Scientist: The target is a cyclic nucleotide-binding domain-containing protein from Campylobacteraceae. The site mixes greasy and aromatic side chains with acidic ones, so how does a small helical binder cover the former without burying the latter unpaired?

The target sequence is MENQKSEQCLYLDEFKNIVNLEAKIIELISCDLNDNIIYMQFKNLKVMKREASISGYYCYFEDRKDMQKTINSGFVGNVNLISNNESIGGAMILIEGGILKMIECYFWDESNFFVELLKTNQIKT

The starting minibinder is HVKLTPEEFLEAIKILEDGKAWLEASLEKYKNTNAKVRKRLFKAHAQVNTELMWAQWYYEKGKLEQMINLSQTLVDLIAEIEAVKKFVAEN

Here is the predicted structure of the unmutated complex.
Amino acid sequence: MENQKSEQCLYLDEFKNIVNLEAKIIELISCDLNDNIIYMQFKNLKVMKREASISGYYCYFEDRKDMQKTINSGFVGNVNLISNNESIGGAMILIEGGILKMIECYFWDESNFFVELLKTNQIKT
Amino acid sequence: HVKLTPEEFLEAIKILEDGKAWLEASLEKYKNTNAKVRKRLFKAHAQVNTELMWAQWYYEKGKLEQMINLSQTLVDLIAEIEAVKKFVAEN
């Protein structure tokens, strides 16, 4: 029989600060994978670029090799993004060479949430 | 179940990249009209964009098993883009 995992939900309406939102995404994924190394990497990595697209949001981290490495690899995570009590998208991360490289959020329902959030946090788009 | 060779997988990526560009242009074209058309375009764009990121990464890293496992999804998305074009033309 199929094992059921707890749904990981992030309520977008609760966040006004992009860093706090990113930290919650990382917390949820790290907890689901039982991998605190990901969270420790997030706390120590510098963000190199943040950008929003038509249907997505991307946070790219610096390329560092001097950190404790996770055994996780590739695109991992399945955080459900909720706005106004509706599932409107998902979030995941990319791990390459045992190091966190990117946070990705994608939306299947149109939203300008990240465009507005980037403006509020004075991040160039 | 479709199993693409690496060459066919790359071809599918290129077709989907063109499809993504078409979806982006169409989302701009239909930004203020027909909400039904816009919702269909937006959902397709999100699916294509996300799967392309995965496909491009697997191809670049030579993850052959993952490429095989994703093959049917790419073929389905190529077909979905054509269905969306027809839907837009009819509405």

Colleague: We can compare each mutation with the template, meaning the best design so far. All structures and binding effects here are computed estimates, untested by experiment.

Scientist: Binder Ala46, in helix 2, only grazes target Ser55, Phe107 and Trp108. So if I introduce Ala46Val, does binding go down?

Colleague: Yes, predicted binding drops sharply, and no reliable bound arrangement emerges. Valine branches right beside the backbone, so it probably crowds this spot, and it also suits a helix less well than alanine. The starting design remains the template.

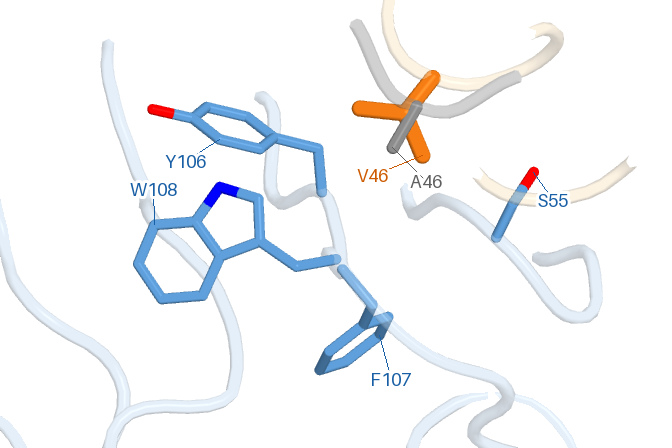
Ala46Val beside target Ser55, Tyr106, Phe107 and Trp108, with the old side chain gray, the new one orange and target residues blue. Dashes in these pictures mark polar contacts in a single prediction; a bond that most other predictions lack is treated as absent in the text.

Scientist: Consider Lys63Asp, in a binder loop where the lysine makes no lasting contact with the target. Does it raise, lower or preserve binding?

Colleague: It raises predicted binding, so Asp63 enters the template. The aspartate has no steady target contact either. Elsewhere, binder Tyr58 gains a hydrogen bond to the backbone of target Phe75, while binder Phe42 loses contact with target Phe107. The effect may be indirect, as nothing at position 63 explains it.

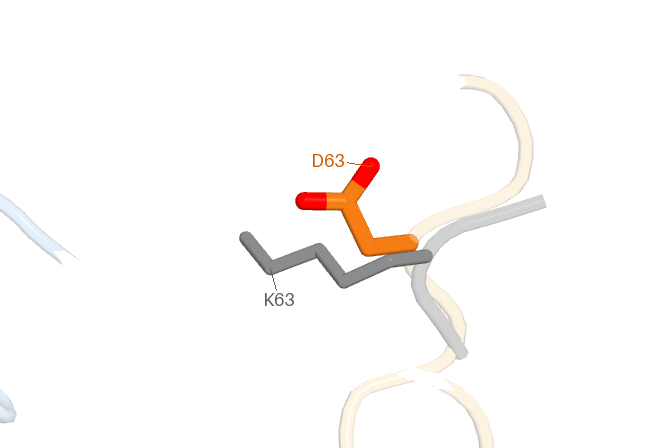
Lys63Asp, with no target residue near enough to be drawn.

Scientist: In this template, binder Ala46 rests against target Trp108. What would you expect from Ala46Met?

Colleague: Expect weaker binding, likely. Methionine lies against target Ser55, Tyr106, Phe107 and Trp108, and its backbone hydrogen-bonds to Ser55. However, binder Thr50 loses target Tyr106, and binder Tyr58 loses its bond to target Phe75. The flexible chain seems to fit only by disturbing its neighbors, so alanine stays.

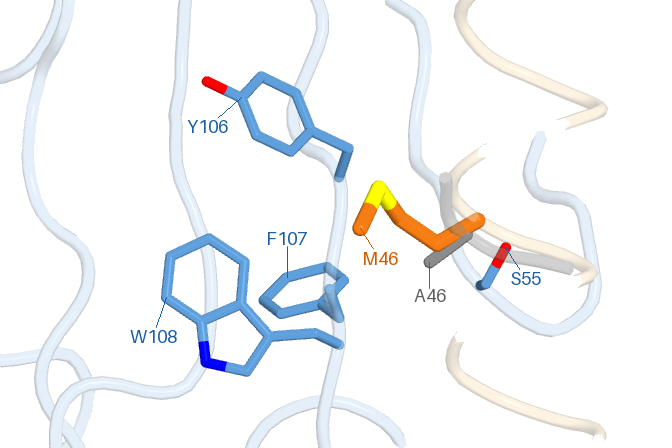
Ala46Met with target Ser55, Tyr106, Phe107 and Trp108.

Scientist: Binder Phe42, in helix 2, nestles among target Ile54, Ser55, Trp108, Asp109 and Glu110. If I introduce Phe42Ile, does binding go down?

Colleague: Yes, it falls steeply in the prediction, leaving no trustworthy placement for the binder. Isoleucine is also hydrophobic, but its shorter, branched shape probably cannot bridge these target loops as a flat ring does. The template keeps Phe42.

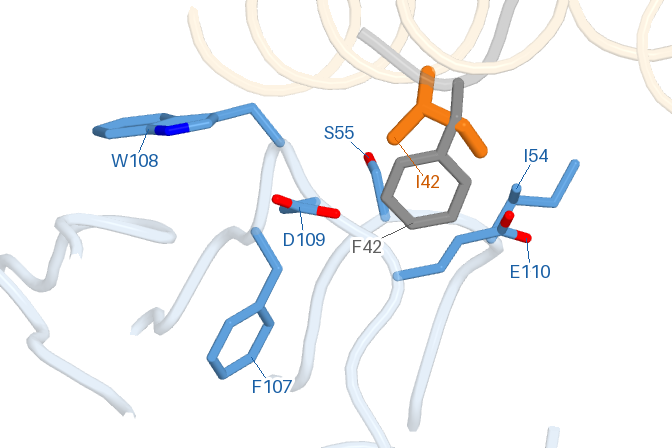
Phe42Ile among target Ile54, Ser55, Phe107, Trp108, Asp109 and Glu110.

Scientist: Consider Met53Phe, where the binder's helix 2 meets target Tyr58, Phe75 and Met102. Does it raise, lower or preserve binding?

Colleague: It lowers predicted binding, and Met53 stays. The ring touches the same partners, but binder Leu27 parts from target Ile54, even as binder Phe42 regains target Phe107 and binder Thr50 hydrogen-bonds to target Glu104. A rigid ring may shift the binder where pliable methionine molds itself to the surface.

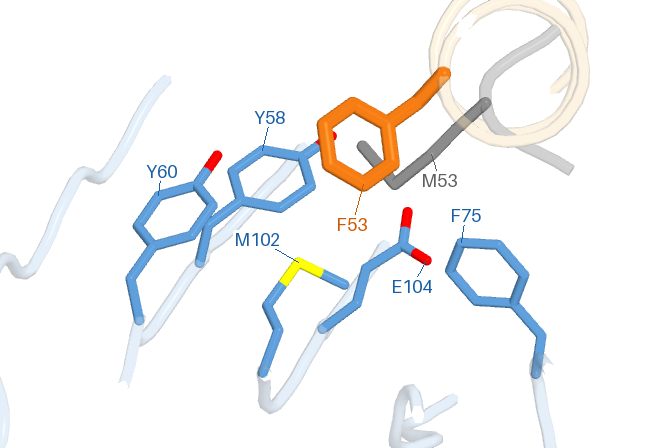
Met53Phe with target Tyr58, Tyr60, Phe75, Met102 and Glu104.

Scientist: Binder His45, also in helix 2, hydrogen-bonds to target Ser55. What would you expect if His45Leu were applied?

Colleague: Expect much weaker binding, with no dependable model of the complex. Leucine offers neither a flat ring nor a polar group, and either loss could matter beside this target loop. His45 is retained.

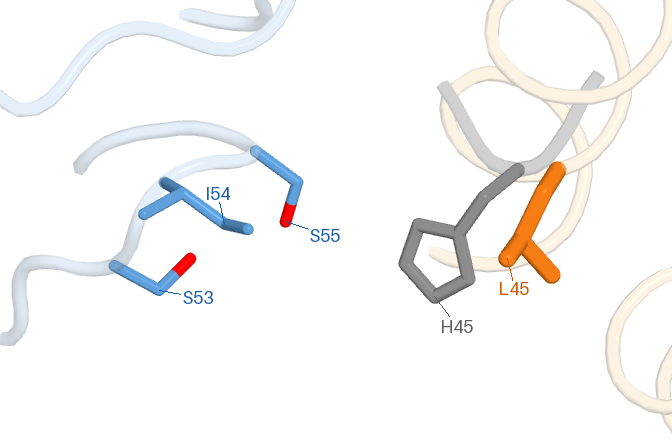
His45Leu beside target Ser53, Ile54 and Ser55.

Scientist: Back at binder Ala46, against target Trp108, does binding go down if I introduce Ala46Trp?

Colleague: Yes, the predicted drop is large, and the binder finds no convincing seat. The bulky indole probably cannot fit where the helix runs so close to the target. The template is unchanged.

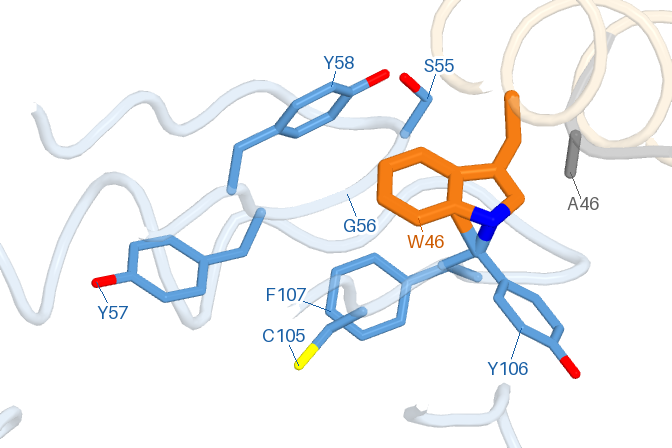
Ala46Trp with target residues including Ser55, Tyr58, Tyr106 and Phe107.

Scientist: Consider Arg38Tyr, replacing a helix 2 arginine that forms a salt bridge with target Glu110. Does it raise, lower or preserve binding?

Colleague: It raises modeled binding, and Tyr38 joins Asp63 in the template. Tyrosine both hydrogen-bonds to Glu110 and lies against it. Binder Lys31 now pairs with that glutamate, binder Phe42 reaches target Phe114, and the backbone of binder Ala46 bonds to target Ser55. The ring plausibly adds contact surface while still giving the acid a polar partner.

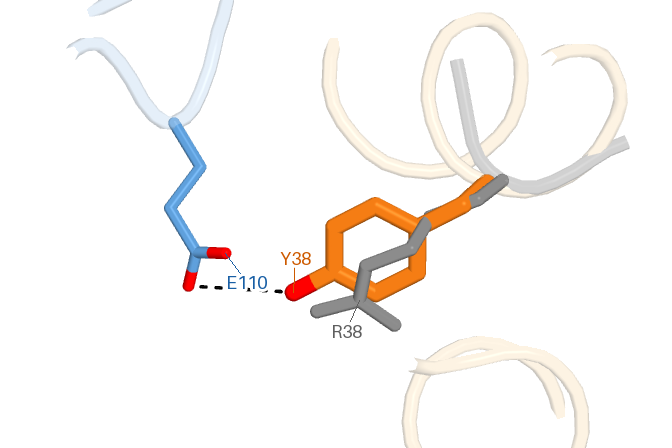
Arg38Tyr beside target Glu110.

Scientist: Farther along helix 2, binder Trp57 covers target Phe75, Leu94 and Glu96. What would you expect from Trp57Leu?

Colleague: Expect a severe loss of binding. The bound arrangement becomes too uncertain to read contacts from, but leucine likely lacks the broad, flat face needed to cover this patch. Trp57 stays.

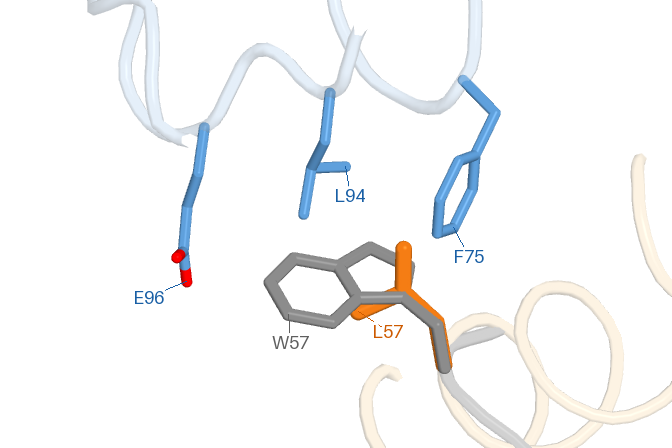
Trp57Leu laid onto the earlier design's pose, with target Phe75, Leu94 and Glu96.

Scientist: Binder Ala46 now has its backbone bond to target Ser55 as well as its contact with Trp108. If I introduce Ala46Trp into this template, does binding go down?

Colleague: Yes, predicted binding again falls sharply, without a credible complex. Tyr38 apparently does nothing to make room for an indole here, so Ala46 remains.

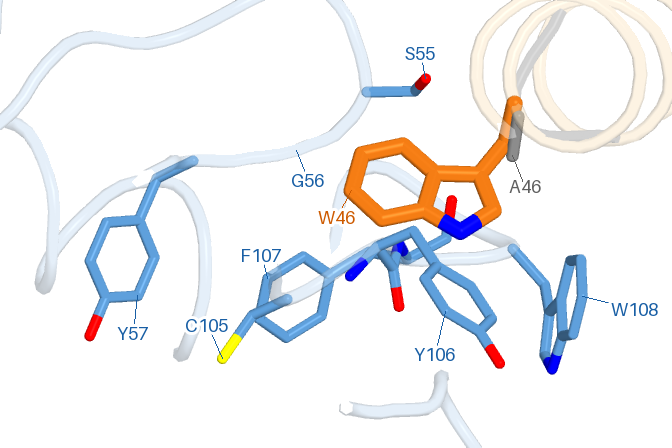
Ala46Trp laid onto the earlier design's pose, near target Ser55, Tyr106, Phe107 and Trp108.

Scientist: Consider Leu27Tyr, in the binder's helix 1, where leucine touches target Ile54. Does it raise, lower or preserve binding?

Colleague: It lowers predicted binding greatly, so Leu27 is kept. Tyrosine still touches Ile54, but the salt bridge from binder Lys31 to target Glu110 disappears. Binder Gln47 also loses target Trp108, and binder Tyr58 no longer nestles against target Phe75. Such scattered losses suggest that the larger side chain nudges the whole binder out of position.

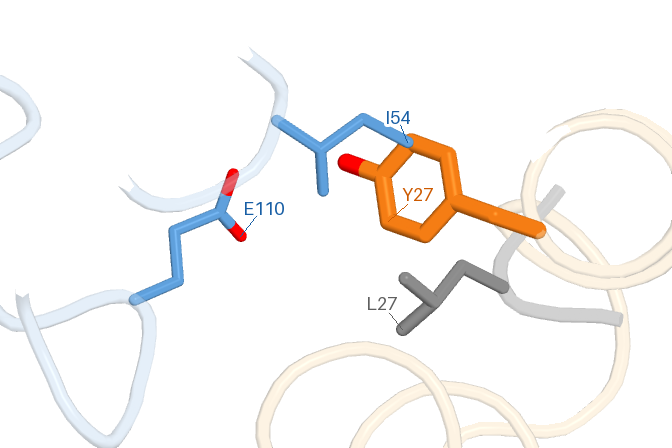
Leu27Tyr with target Ile54 and Glu110.

Scientist: Binder Trp54, in helix 2, presses against target Phe75 and Met92 and hydrogen-bonds to Glu104. What would you expect if Trp54Gln were applied?

Colleague: Expect much stronger binding, probably. Gln54 is carried forward with Tyr38 and Asp63. It keeps the contacts with Phe75 and Met92, though the Glu104 bond goes, as does the bond from binder Ala46 to target Ser55. The contacts alone do not explain the gain. Perhaps a slimmer, flexible polar side chain relieves crowding.

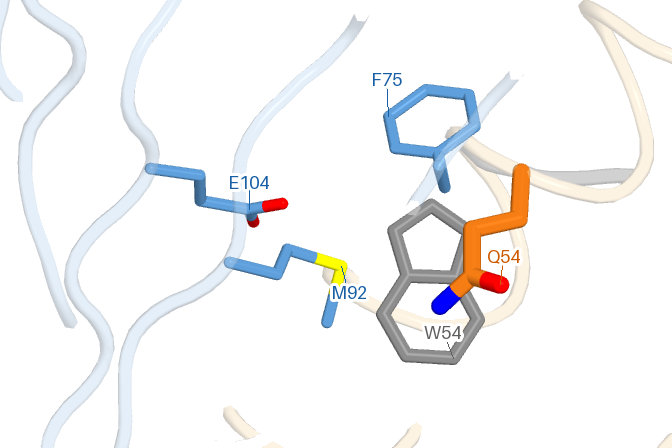
Trp54Gln with target Phe75, Met92 and Glu104.

Scientist: Binder Lys39, in helix 2, forms a salt bridge with target Asp109. So if I introduce Lys39Asn, does binding go down?

Colleague: No, it holds about steady in the prediction. Asparagine makes no persistent target contact, and binder Lys43 slips off target Trp108. The salt bridge may be worth little because water competes for both charges. With no clear gain, the template keeps Lys39.

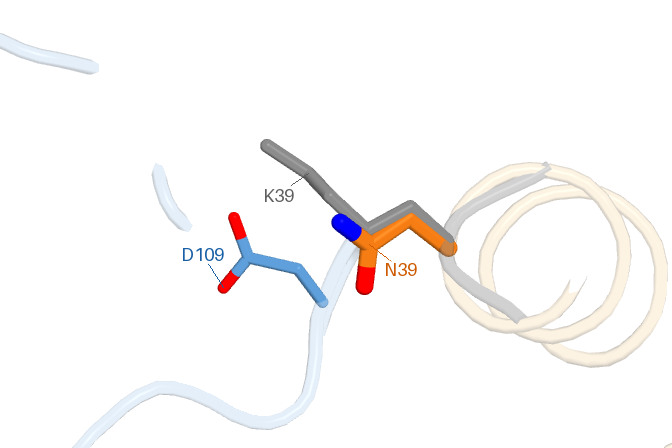
Lys39Asn beside target Asp109.

Scientist: Consider Lys31Arg, at a binder loop residue that now only brushes target Glu110. Does it raise, lower or preserve binding?

Colleague: It roughly preserves computed binding. Arginine forms a salt bridge with Glu110, but the attraction may be offset by the cost of shedding water and fixing a long side chain in place. Lys31 stays.

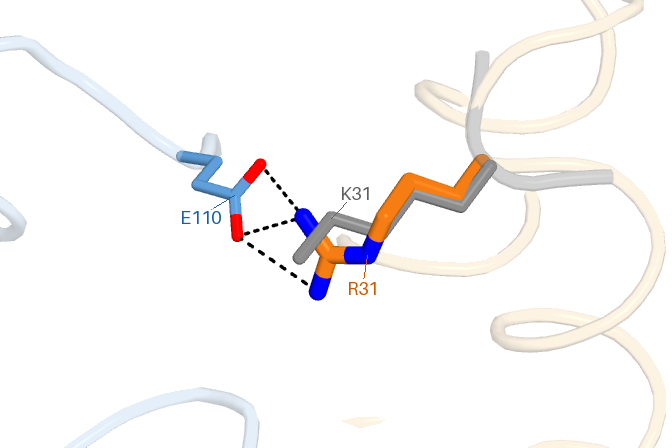
Lys31Arg beside target Glu110.

Scientist: Binder Trp57 currently lies over target Gly74, Phe75, Leu94 and Glu96. What would you expect from Trp57Phe?

Colleague: Expect roughly unchanged binding. Phenylalanine gives up Gly74 but holds the other partners. Set beside the leucine step, this suggests that an aromatic face matters more than the full size of the indole. The template retains tryptophan.

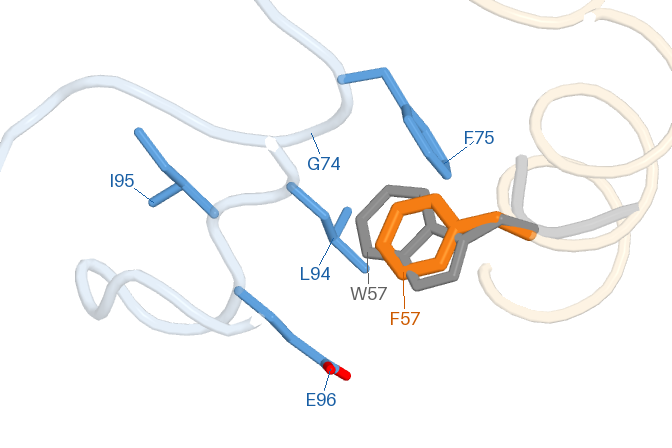
Trp57Phe with target Gly74, Phe75, Leu94, Ile95 and Glu96.

Scientist: Binder His45 now leans on target Ile54 while hydrogen-bonding to Ser55. If I introduce His45Tyr, does binding go down?

Colleague: No, predicted binding stays about level, and His45 remains. Tyrosine rests against both Ile54 and Ser55 without the hydrogen bond. Since leucine fares so poorly here, a flat ring with some polarity seems more important than that particular bond.

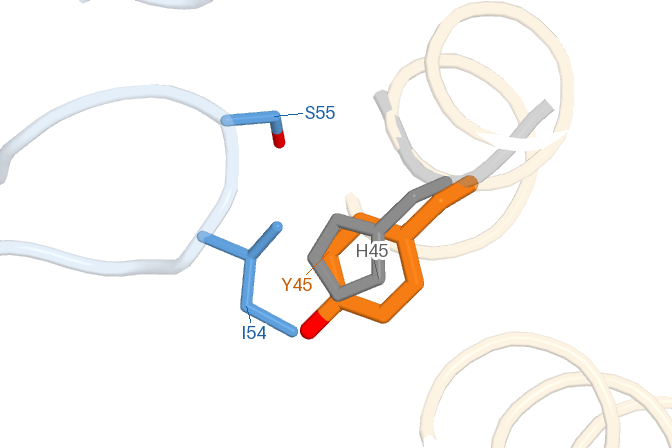
His45Tyr beside target Ile54 and Ser55.

Scientist: Consider Trp57Tyr, again replacing the binder's indole over target Gly74, Phe75, Leu94 and Glu96. Does it raise, lower or preserve binding?

Colleague: It preserves modeled binding, more or less, leaving the template as it is. Tyrosine keeps only Phe75 and Leu94, which suggests that covering those hydrophobic residues with a ring is this position's main job.

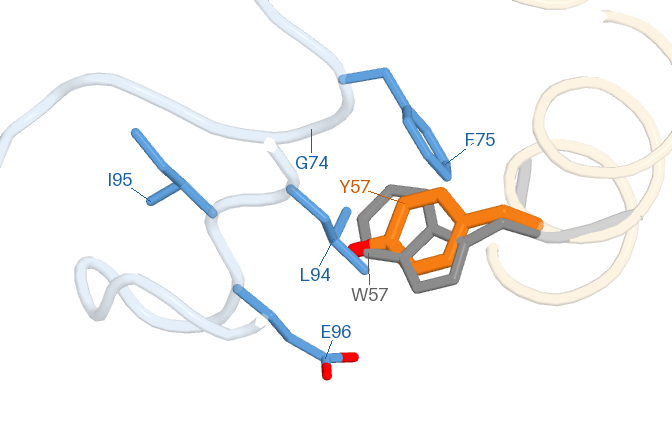
Trp57Tyr with target Gly74, Phe75, Leu94, Ile95 and Glu96.

Scientist: Binder Lys86, in helix 3, has no regular partner on the target. What would you expect if Lys86Glu were applied?

Colleague: Expect little change in binding. Glutamate finds no partner either, so the charge reversal is probably too remote to matter. It is not carried forward.

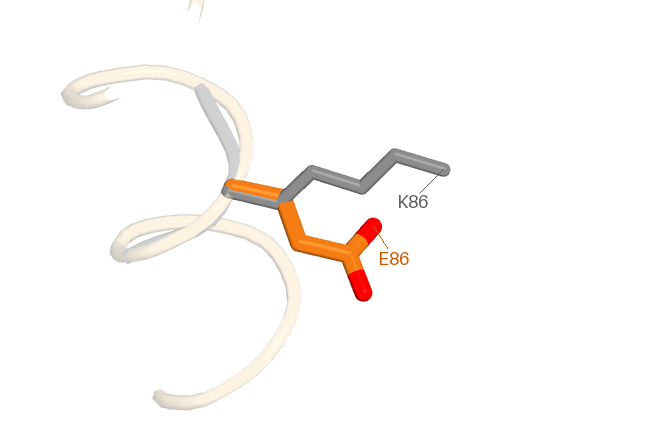
Lys86Glu, with no target residue close enough to appear.

Scientist: Binder Glu24, in helix 1, sits against target Ile54. So if I introduce Glu24Trp, does binding go down?

Colleague: Yes, it drops heavily in the prediction, and Glu24 stays. Tryptophan still touches Ile54, but binder Leu27 loses its hold there. Binder Tyr38 stops lying against target Glu110, and binder Lys39 loses its bridge to target Asp109, although binder Thr50 gains a hydrogen bond to target Glu104. The added bulk may pry this end of the interface apart.

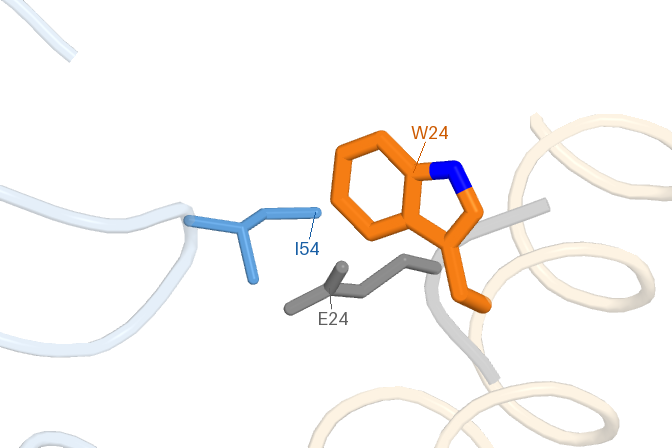
Glu24Trp beside target Ile54.

Scientist: Which design comes out best overall?

Colleague: The one combining Arg38Tyr, Trp54Gln and Lys63Asp. It is predicted to bind far better than the start, with a confidently modeled interface.

Its sequence is HVKLTPEEFLEAIKILEDGKAWLEASLEKYKNTNAKVYKRLFKAHAQVNTELMQAQWYYEKGDLEQMINLSQTLVDLIAEIEAVKKFVAEN

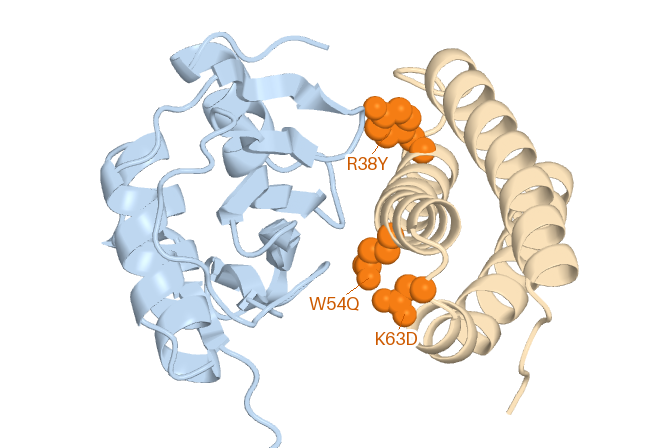
The whole final complex, with the target pale blue, the binder pale orange and the side chains changed by Arg38Tyr, Trp54Gln and Lys63Asp as orange spheres.

Scientist: What does this target want from a binder, then?

Colleague: The predictions favor an interface carried by helix 2, with rings in particular places. Binder Phe42 spans the target loops around Ile54 and Trp108, and binder Tyr38 gives target Glu110 both a surface and a hydrogen bond. Histidine or tyrosine suits binder position 45, beside target Ser55. Tryptophan, phenylalanine or tyrosine suits position 57, over target Phe75 and Leu94.

Between those rings, they favor small or flexible binder residues: alanine at 46 against target Trp108, and methionine at 53 and glutamine at 54 around target Phe75. Asp63 is favored in the binder's loop, for reasons that remain unclear.

They argue against branched aliphatic replacements for the rings at binder positions 42, 45 and 57, against enlarging Ala46, and against bulky aromatics at 24, 27, 53 or 54. Making a salt bridge at 31 or breaking one at 39 changes predicted binding little, so fitting the shape of this site appears to count for more than pairing its charges.